User: A lysine sits among the isoleucines, leucine and alanines of a helical patch on my target, the apoptosis-associated speck-like protein containing a CARD from Pseudocrenilabrinae. How do mutations affect a 74-residue minibinder designed against that patch?

Target sequence: MAKTIKSAVAEALEDLKKEDFEKFCHQLLDRRQQPRVKRNKVEDKSRLQVTDALVSTFTEEGALTVALEILKQIGCSDEAKELEEATGGKSSKPAPTDPSSESAGGAGGSKAAGGKHFVDKHKVQLIKRVSNIAPILDELQDNEVINQEQYARIRALSTAQDKMRELYSGPLQASAACKDIFYKILLANEKFLVNELREQD

Starting binder: NFWKYRVRRAASRLFRLLILKGLSEDEIVIKIFAIKREENREKTKKLIRELIKEVDKSDEDIREVIDLFKKLLN

The two are predicted to dock like this:
Amino acid sequence: MAKTIKSAVAEALEDLKKEDFEKFCHQLLDRRQQPRVKRNKVEDKSRLQVTDALVSTFTEEGALTVALEILKQIGCSDEAKELEEATGGKSSKPAPTDPSSESAGGAGGSKAAGGKHFVDKHKVQLIKRVSNIAPILDELQDNEVINQEQYARIRALSTAQDKMRELYSGPLQASAACKDIFYKILLANEKFLVNELREQD
Amino acid sequence: NFWKYRVRRAASRLFRLLILKGLSEDEIVIKIFAIKREENREKTKKLIRELIKEVDKSDEDIREVIDLFKKLLN
């Protein structure tokens, strides 16, 4: 089984009980050595989002080392051993090269060729015309696009337009995957609107 | 209302699996959400039977969720 370090760390965090994951995040924030993970990158975040924060802060090898250290500290020694075995327990020798940040380009999804995602292209019309947003918010929470705090805050806004604007200003900026999920939820809940907008493309 | 709760959980699991595997065809997604919204038990069972006919069952994880739906039809 050839797993990347990022994938192995993500699976380890996904396998933790909620209580142990909370302990993990607390210990992560409690580290005093630089570099440190900022509180807003970990608090109320999903296991995948915390994995992303680890890798972005410490690099893949550093993220593995830190994750193993914390798992042992919180009493999850079996989980630490499984993670160590899944990754071979060793970091690759870093090569001092210009890292090409060039992505190979996504070939799939609902993106137009060389263009914006559907939900970004039609942002103004979606904000204006989506009216029954409550079931959409429920599904966004169920699919982890928004957490419970975000859900409560967005539900408290007075208009559907403000709720939609809040989604675009934060949660939908998180990834293309979040936008894909949002598109499918819109399709299921606003079928005629989505079909009309697709015909305008 | 234990039965409907289990139906909704199975439907959400299928939706996430289809997204993860790149198999989330629009027509299937629409059927999944129709199942989640329907409150009448017999209409829900009819929608589930239609979904089962339409979903590609070549994937083992998808078959596992389809088996959950089949148990809920009984």
């Amino acid at each position: 089984m050839a797993k990347t370090i990022k994938s192995a760390v993500a699976e380890a965090l996904e396998d933790l009980k909620k209580e142990d994951f909370e302990k993990f995040c607390h210990q992560l924030l409690d580290r005093r050595q630089q570099p440190r993970v900022k509180r807003n990158k970990v608090e109320d975040k999903s296991r995948l989002q915390v994995t992303d924060a680890l890798v972005s802060t410490f690099t893949e090898e550093g993220a593995l080392t830190v994750a193993l250290e914390i798992l042992k500290q919180i009493g999850c020694s079996d989980e630490a051993k499984e993670l160590e075995e899944a990754t071979g327990g060793k970091s690759s020798k870093p090569a001092p090269t210009d890292p090409s940040s060039e992505s190979a380009g996504g070939a799939g999804g609902s993106k137009a060729a060389g263009g914006k995602h559907f939900v970004d292209k039609h942002k103004v019309q979606l904000i204006k015309r989506v009216s029954n947003i409550a079931p959409i918010l429920d599904e966004l929470q169920d699919n982890e696009v928004i957490n419970q705090e975000q859900y409560a805050r967005i539900r408290a806004l007075s208009t559907a337009q403000d709720k939609m604007r809040e989604l675009y200003s934060g949660p939908l900026q998180a990834s293309a995957a979040c936008k894909d999920i949002f598109y499918k939820i819109l399709l299921a809940n606003e079928k005629f609107l989505v079909n009309e907008l697709r015909e305008q493309d | 209302n234990f039965w409907k709760y289990r139906v909704r959980r199975a439907a959400s699991r299928l939706f996430r699996l289809l997204i993860l595997k790149g198999l989330s065809e629009d027509e299937i997604v629409i059927k999944i959400f129709a199942i989640k919204r329907e409150e009448n038990r017999e209409k829900t069972k009819k929608l589930i039977r239609e979904l089962i006919k339409e979903v590609d069952k070549s994937d083992e994880d998808i078959r596992e969720v389809i088996d959950l739906f089949k148990k809920l039809l009984n």

Reply: That lysine is the target's K184. In the starting model, binder F15, I19 and V29 lie against it, the backbone of S24 hydrogen-bonds to it, and D26 forms a salt bridge with it. All structures and binding effects here are computed, not measured. Each variant is built on the running best and compared with it.

User: What happens with R8N and F15M, both in binder helix 1?

Reply: Computed binding goes down. R8 only grazes target E139, while F15 rests against target N143 and K184. The variant cannot be placed with confidence. Flexible methionine may be a poor substitute for a flat ring, but the loss of arginine could also contribute.

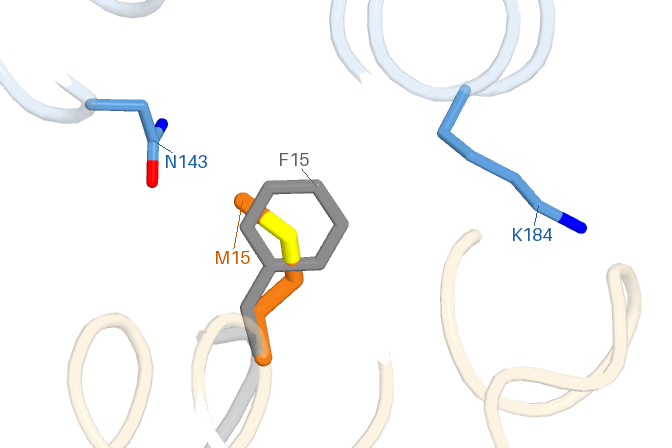
F15M overlaid on the earlier pose near target N143 and K184, with the old side chain gray, the new one orange and target residues blue. The close-ups each come from a single predicted structure, whose polar contacts are dashed; some don't hold up in repeat predictions, and the text doesn't count them.

User: And F15L with F33Y, in helices 1 and 2?

Reply: The pair is strongly disfavored by the calculation, and no reliable pose emerges. Binder F33 normally lies against target E139, I185 and A188. Tyrosine adds a hydroxyl that may be hard to accommodate there, while leucine removes the ring at 15. This variant alone cannot separate the effects.

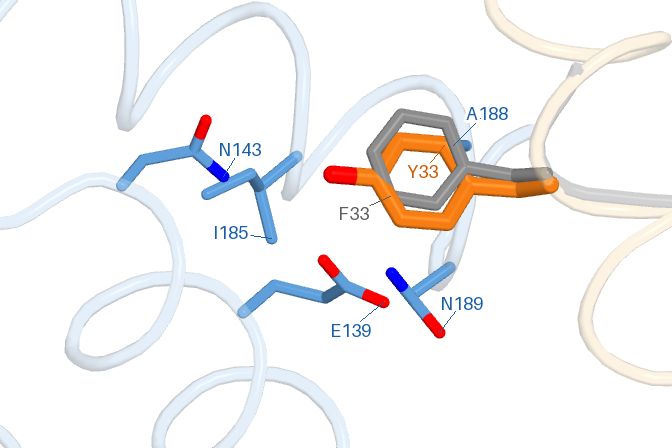
F33Y overlaid on the earlier pose, with target E139, I185 and A188.

User: What about I30F in helix 2 with D61E in helix 4?

Reply: This is predicted to be harmless but no real help, so the start remains the running best. Binder F30 touches target L187 just as isoleucine does, and position 61 has no lasting target contact either way. The pose shifts, bringing binder F15 to target I185 and binder R16 to target N143, without a net benefit.

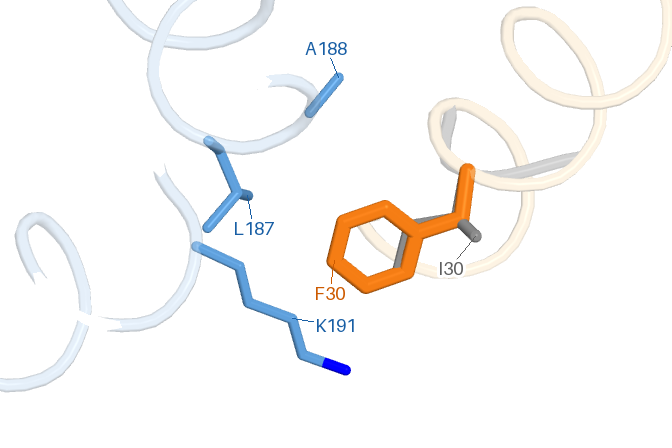
I30F near target L187, A188 and K191, with the old binder overlaid on the new pose.

User: How does F15L do alone?

Reply: It is predicted to be harmful. The fit against target N143 and K184 gives way to an uncertain placement. Leucine is also hydrophobic, so the size or flatness of phenylalanine probably matters. The drop is smaller than with F33Y included, suggesting that tyrosine carries its own cost.

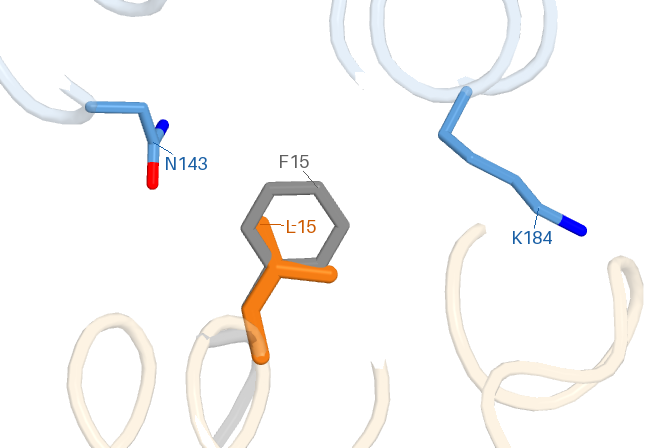
F15L overlaid on the earlier pose beside target N143 and K184.

User: Suppose S12N, in helix 1, is paired with I30F.

Reply: Computed binding goes up sharply, and this becomes the running best. Binder N12 keeps serine's hydrogen bond to target D142, and its longer amide side chain also reaches N143. Binder F30 now spans target L187 and K191. As the pose shifts, binder R8 settles against target D142, binder F15 reaches target I185, and binder R16 hydrogen-bonds to target N143.

Since I30F makes no difference alongside D61E, asparagine is a plausible driver, but it is never tested alone and the mutations may cooperate.

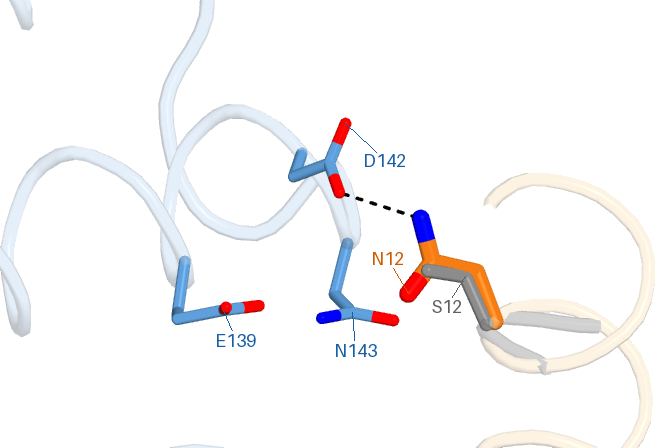
S12N near target E139, D142 and N143, with the old binder overlaid on the new pose.

User: What does F15Q do from there?

Reply: The calculation strongly disfavors it. In the running best, binder F15 nestles among target N143, K184 and I185, but with glutamine there is no dependable pose. A flexible polar amide probably cannot replace the ring's cover over I185 and the hydrocarbon stem of K184.

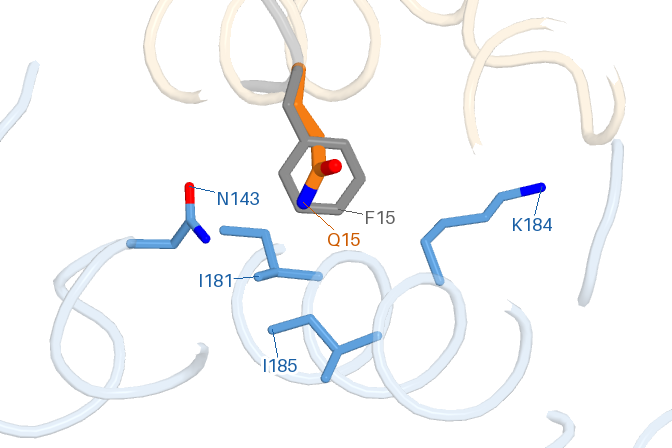
F15Q overlaid on the earlier pose among target N143, I181, K184 and I185.

User: And F15W with L20I, also in helix 1?

Reply: Together they are predicted to be very harmful, leaving the binder's position unresolved. Binder L20 has no persistent target contact at this stage. Tryptophan may be too bulky for the space F15 occupies, though isoleucine, branched close to the backbone, could also disturb the helix.

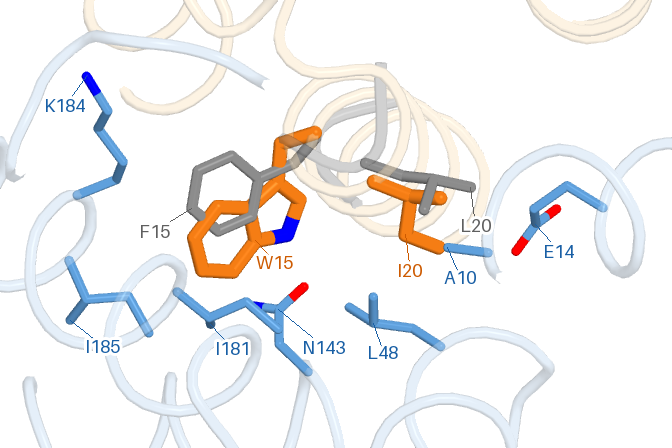
F15W and L20I overlaid on the earlier pose, with target residues including N143, I181, K184 and I185.

User: How does R37K, in helix 2, fare?

Reply: Computed binding falls steeply. Both arginine and lysine only brush target A188 and N189. The pose moves, binder F15 picks up target I181, and binder R8 loses a contact with target D142. These changes hardly explain so large a drop, but keeping the positive charge is evidently not enough in the model.

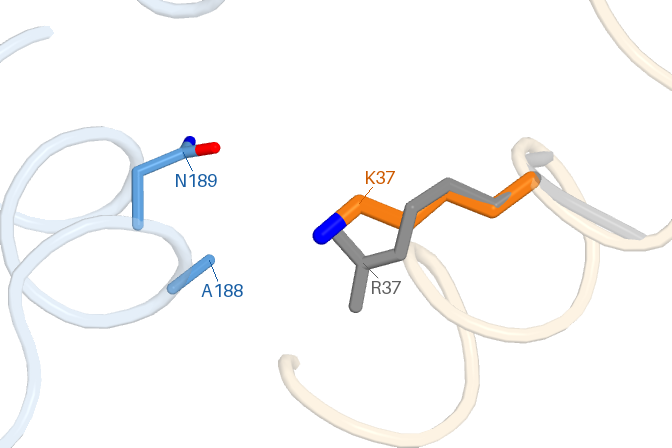
R37K beside target A188 and N189, with the old binder overlaid on the new pose.

User: What about K21D, in helix 1?

Reply: It is disfavored by the calculation. Neither side chain holds a contact with the target, although the pose shifts and binder F15 gains target I181. The contacts do not explain the loss. One possibility is that a negative charge near the helix's C-terminal end destabilizes the binder.

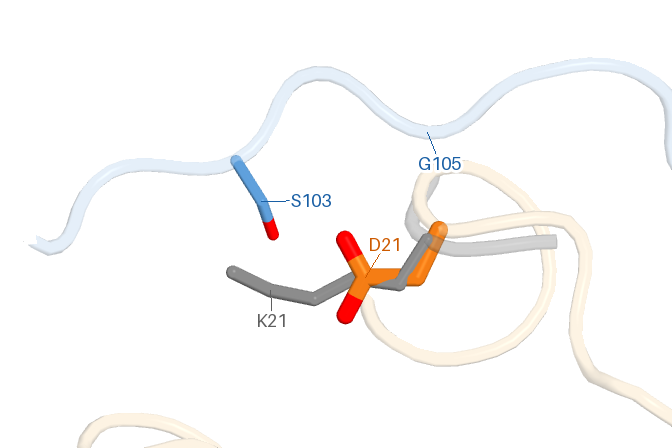
K21D with target S103 and G105, the old binder overlaid on the new pose.

User: And E60S, in helix 4?

Reply: This mutation is predicted to be helpful and joins the running best. Position 60 stays out of steady contact with the target. In the shifted pose, binder S24 leans against target K184, while binder R8 gives up close packing with target D142. Any benefit seems indirect, and the contacts offer no clear cause.

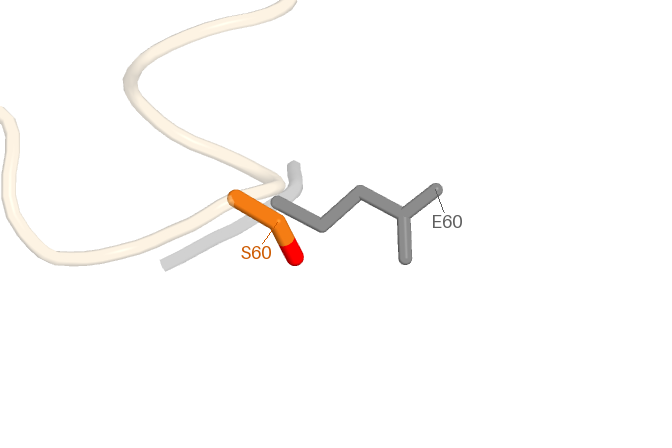
E60S, with no target residue close enough to be drawn.

User: What happens with S24A, in the loop between helices 1 and 2?

Reply: Computed binding goes down a long way. Alanine preserves the backbone hydrogen bond to target K184 but loses serine's snug contact with it. Binder R16 also loses its hydrogen bond to target N143 and its contact with I181. Binder F15 gains target I181 and binder D26 regains a salt bridge to target K184, without compensating. The serine hydroxyl may help shape the loop and so position both helices.

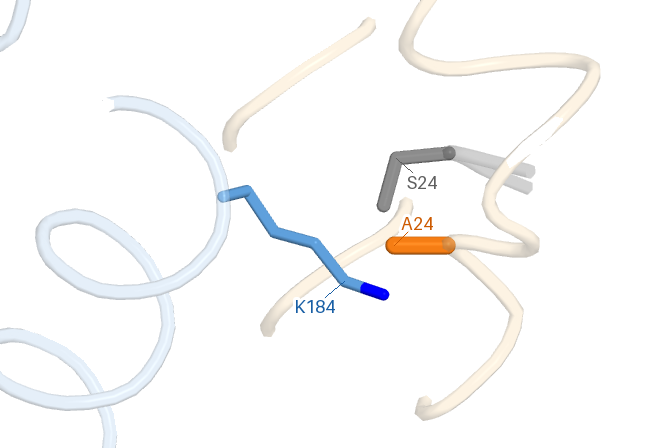
S24A beside target K184.

User: How about R8L with F33L?

Reply: The combination is heavily disfavored, with no trustworthy pose. In the running best, binder R8 forms a salt bridge with target D142, and binder F33 covers target E139, I185 and A188. Leucine cannot supply the charge at 8 and offers less surface at 33. Either loss could be responsible.

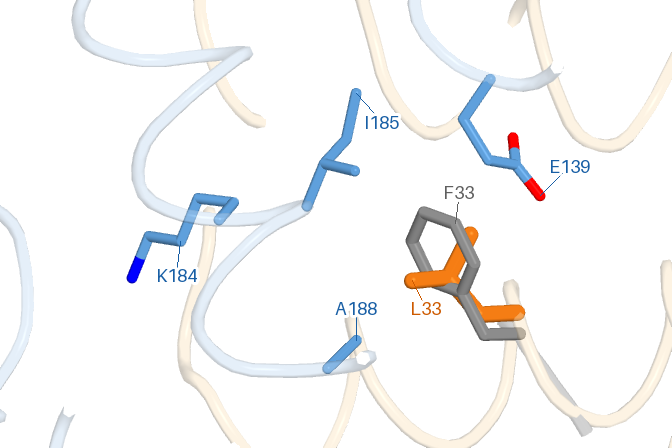
F33L among target E139, K184, I185 and A188.

User: And F30M with F33K, both in helix 2?

Reply: The predicted harm is large. Binder F30 by now lies across target L187, A188 and K191, next to F33. With both rings replaced, the calculation cannot settle on an arrangement. Lysine might seem suited to target E139, but it would also put a charge beside nonpolar I185 and A188. Methionine's share of the loss is unknown.

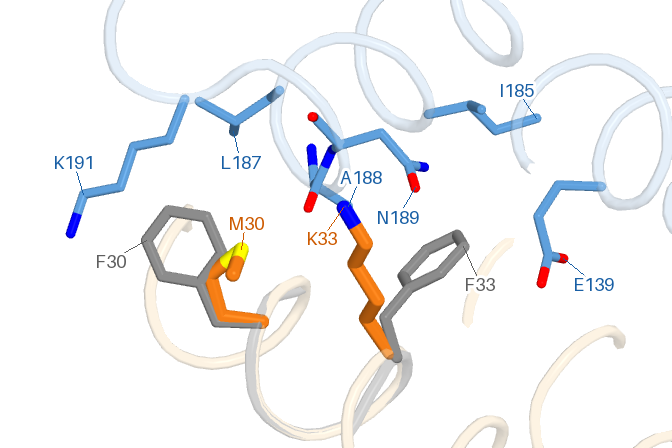
F33K and F30M overlaid on the earlier pose, with target residues including E139, I185, L187, A188 and K191.

User: What do V29M and R37Y do in that same helix?

Reply: They send computed binding down sharply, and the pose becomes uncertain. Binder V29 touches target K184, and binder R37 now hydrogen-bonds to the backbone of target A188. Methionine may crowd K184. Like lysine, tyrosine lacks arginine's guanidinium group, which may be needed to reach that backbone, but the mutations are not separated here.

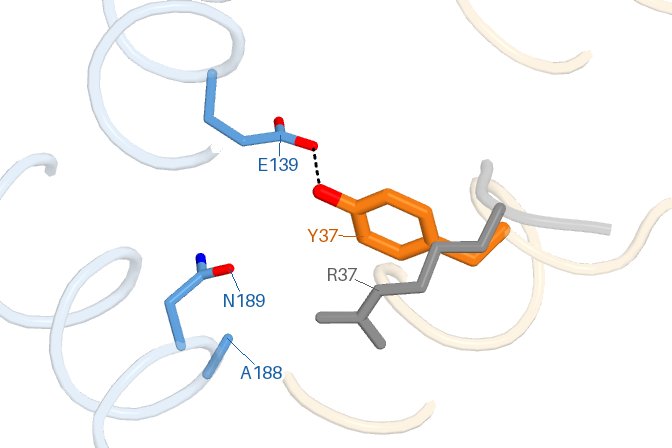
R37Y near target E139, A188 and N189.

User: What about D26L, early in helix 2?

Reply: It is predicted to be very harmful. Binder D26 lies against target L187 and forms a salt bridge with R198, whereas the leucine variant yields no convincing complex. Leucine could suit L187 but cannot pair with arginine, so the negative charge probably matters more than extra hydrophobic surface.

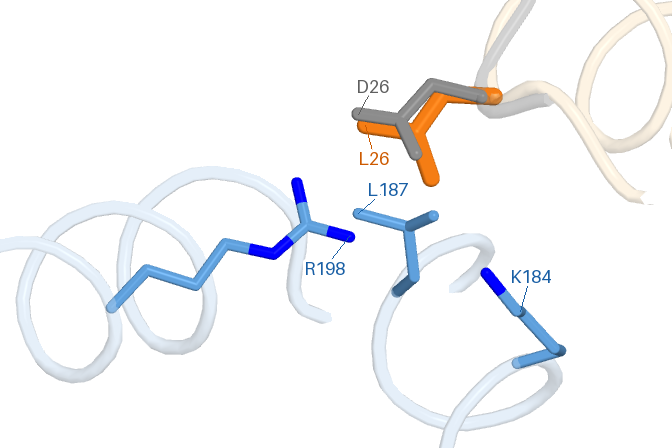
D26L overlaid on the earlier pose near target K184, L187 and R198.

User: And I19V, in helix 1, with D61E?

Reply: The calculation favors this pair, which becomes the running best. Binder V19 touches target D180, I181 and K184, as isoleucine does, and E61 has no stable target contact. With a shift in pose, binder F15 reaches target I181 and binder S24 adds a hydrogen bond to target K184. Binder V29 lets go of that lysine, and binder F33 leaves target I185. The smaller valine may let helix 1 settle differently, though neither mutation is tested alone.

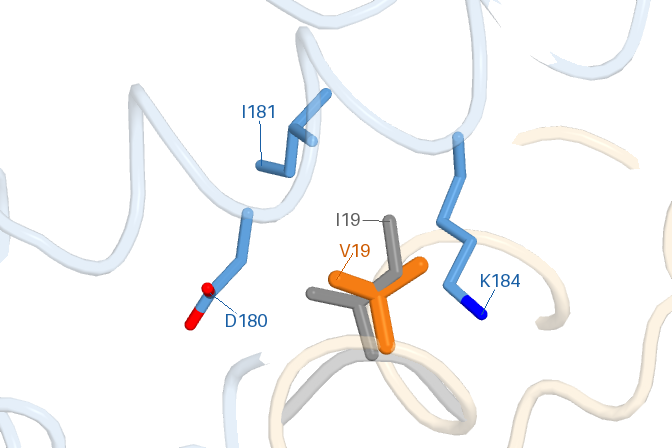
I19V near target D180, I181 and K184, with the old binder overlaid on the new pose.

User: Which design is best overall, and what does this target want?

Reply: The best carries S12N, I19V, I30F, E60S and D61E. Its modelled interface is confident, and its predicted binding is far better than the start's.

Final binder: NFWKYRVRRAANRLFRLLVLKGLSEDEIVFKIFAIKREENREKTKKLIRELIKEVDKSDSEIREVIDLFKKLLN

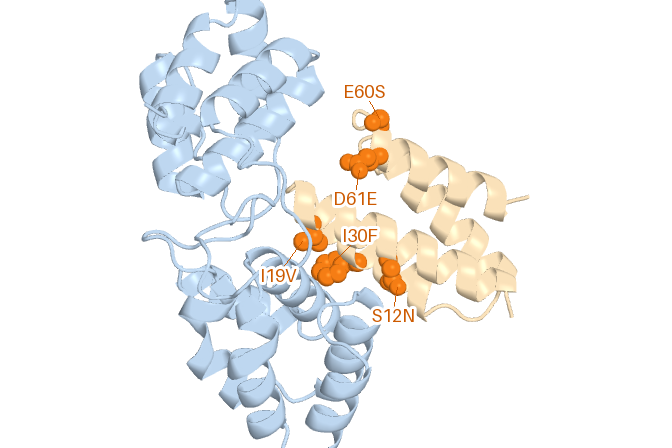
The whole final complex, with the target pale blue, the binder pale orange and side chains that differ from the start as orange spheres.

The predictions favor surrounding target K184 with phenylalanine at binder position 15, a compact hydrophobic residue at 19 and serine at 24. They also favor phenylalanines at binder positions 30 and 33, covering the patch around target L187 and A188, although the evidence there comes from paired mutations.

Around this core, the favored design matches the target's polar groups. Binder R8, N12 and K36 engage target D142, with K36 also pairing with target E139. Binder R16 hydrogen-bonds to target N143, binder D26 pairs with target R198, and binder R37 reaches the backbone of target A188.

The calculations argue against replacing F15 or F33, removing the hydroxyl at 24, making 26 hydrophobic, or putting aspartate at 21. Even lysine for arginine at 37 is disfavored, so similar chemistry is no guarantee of similar predicted binding.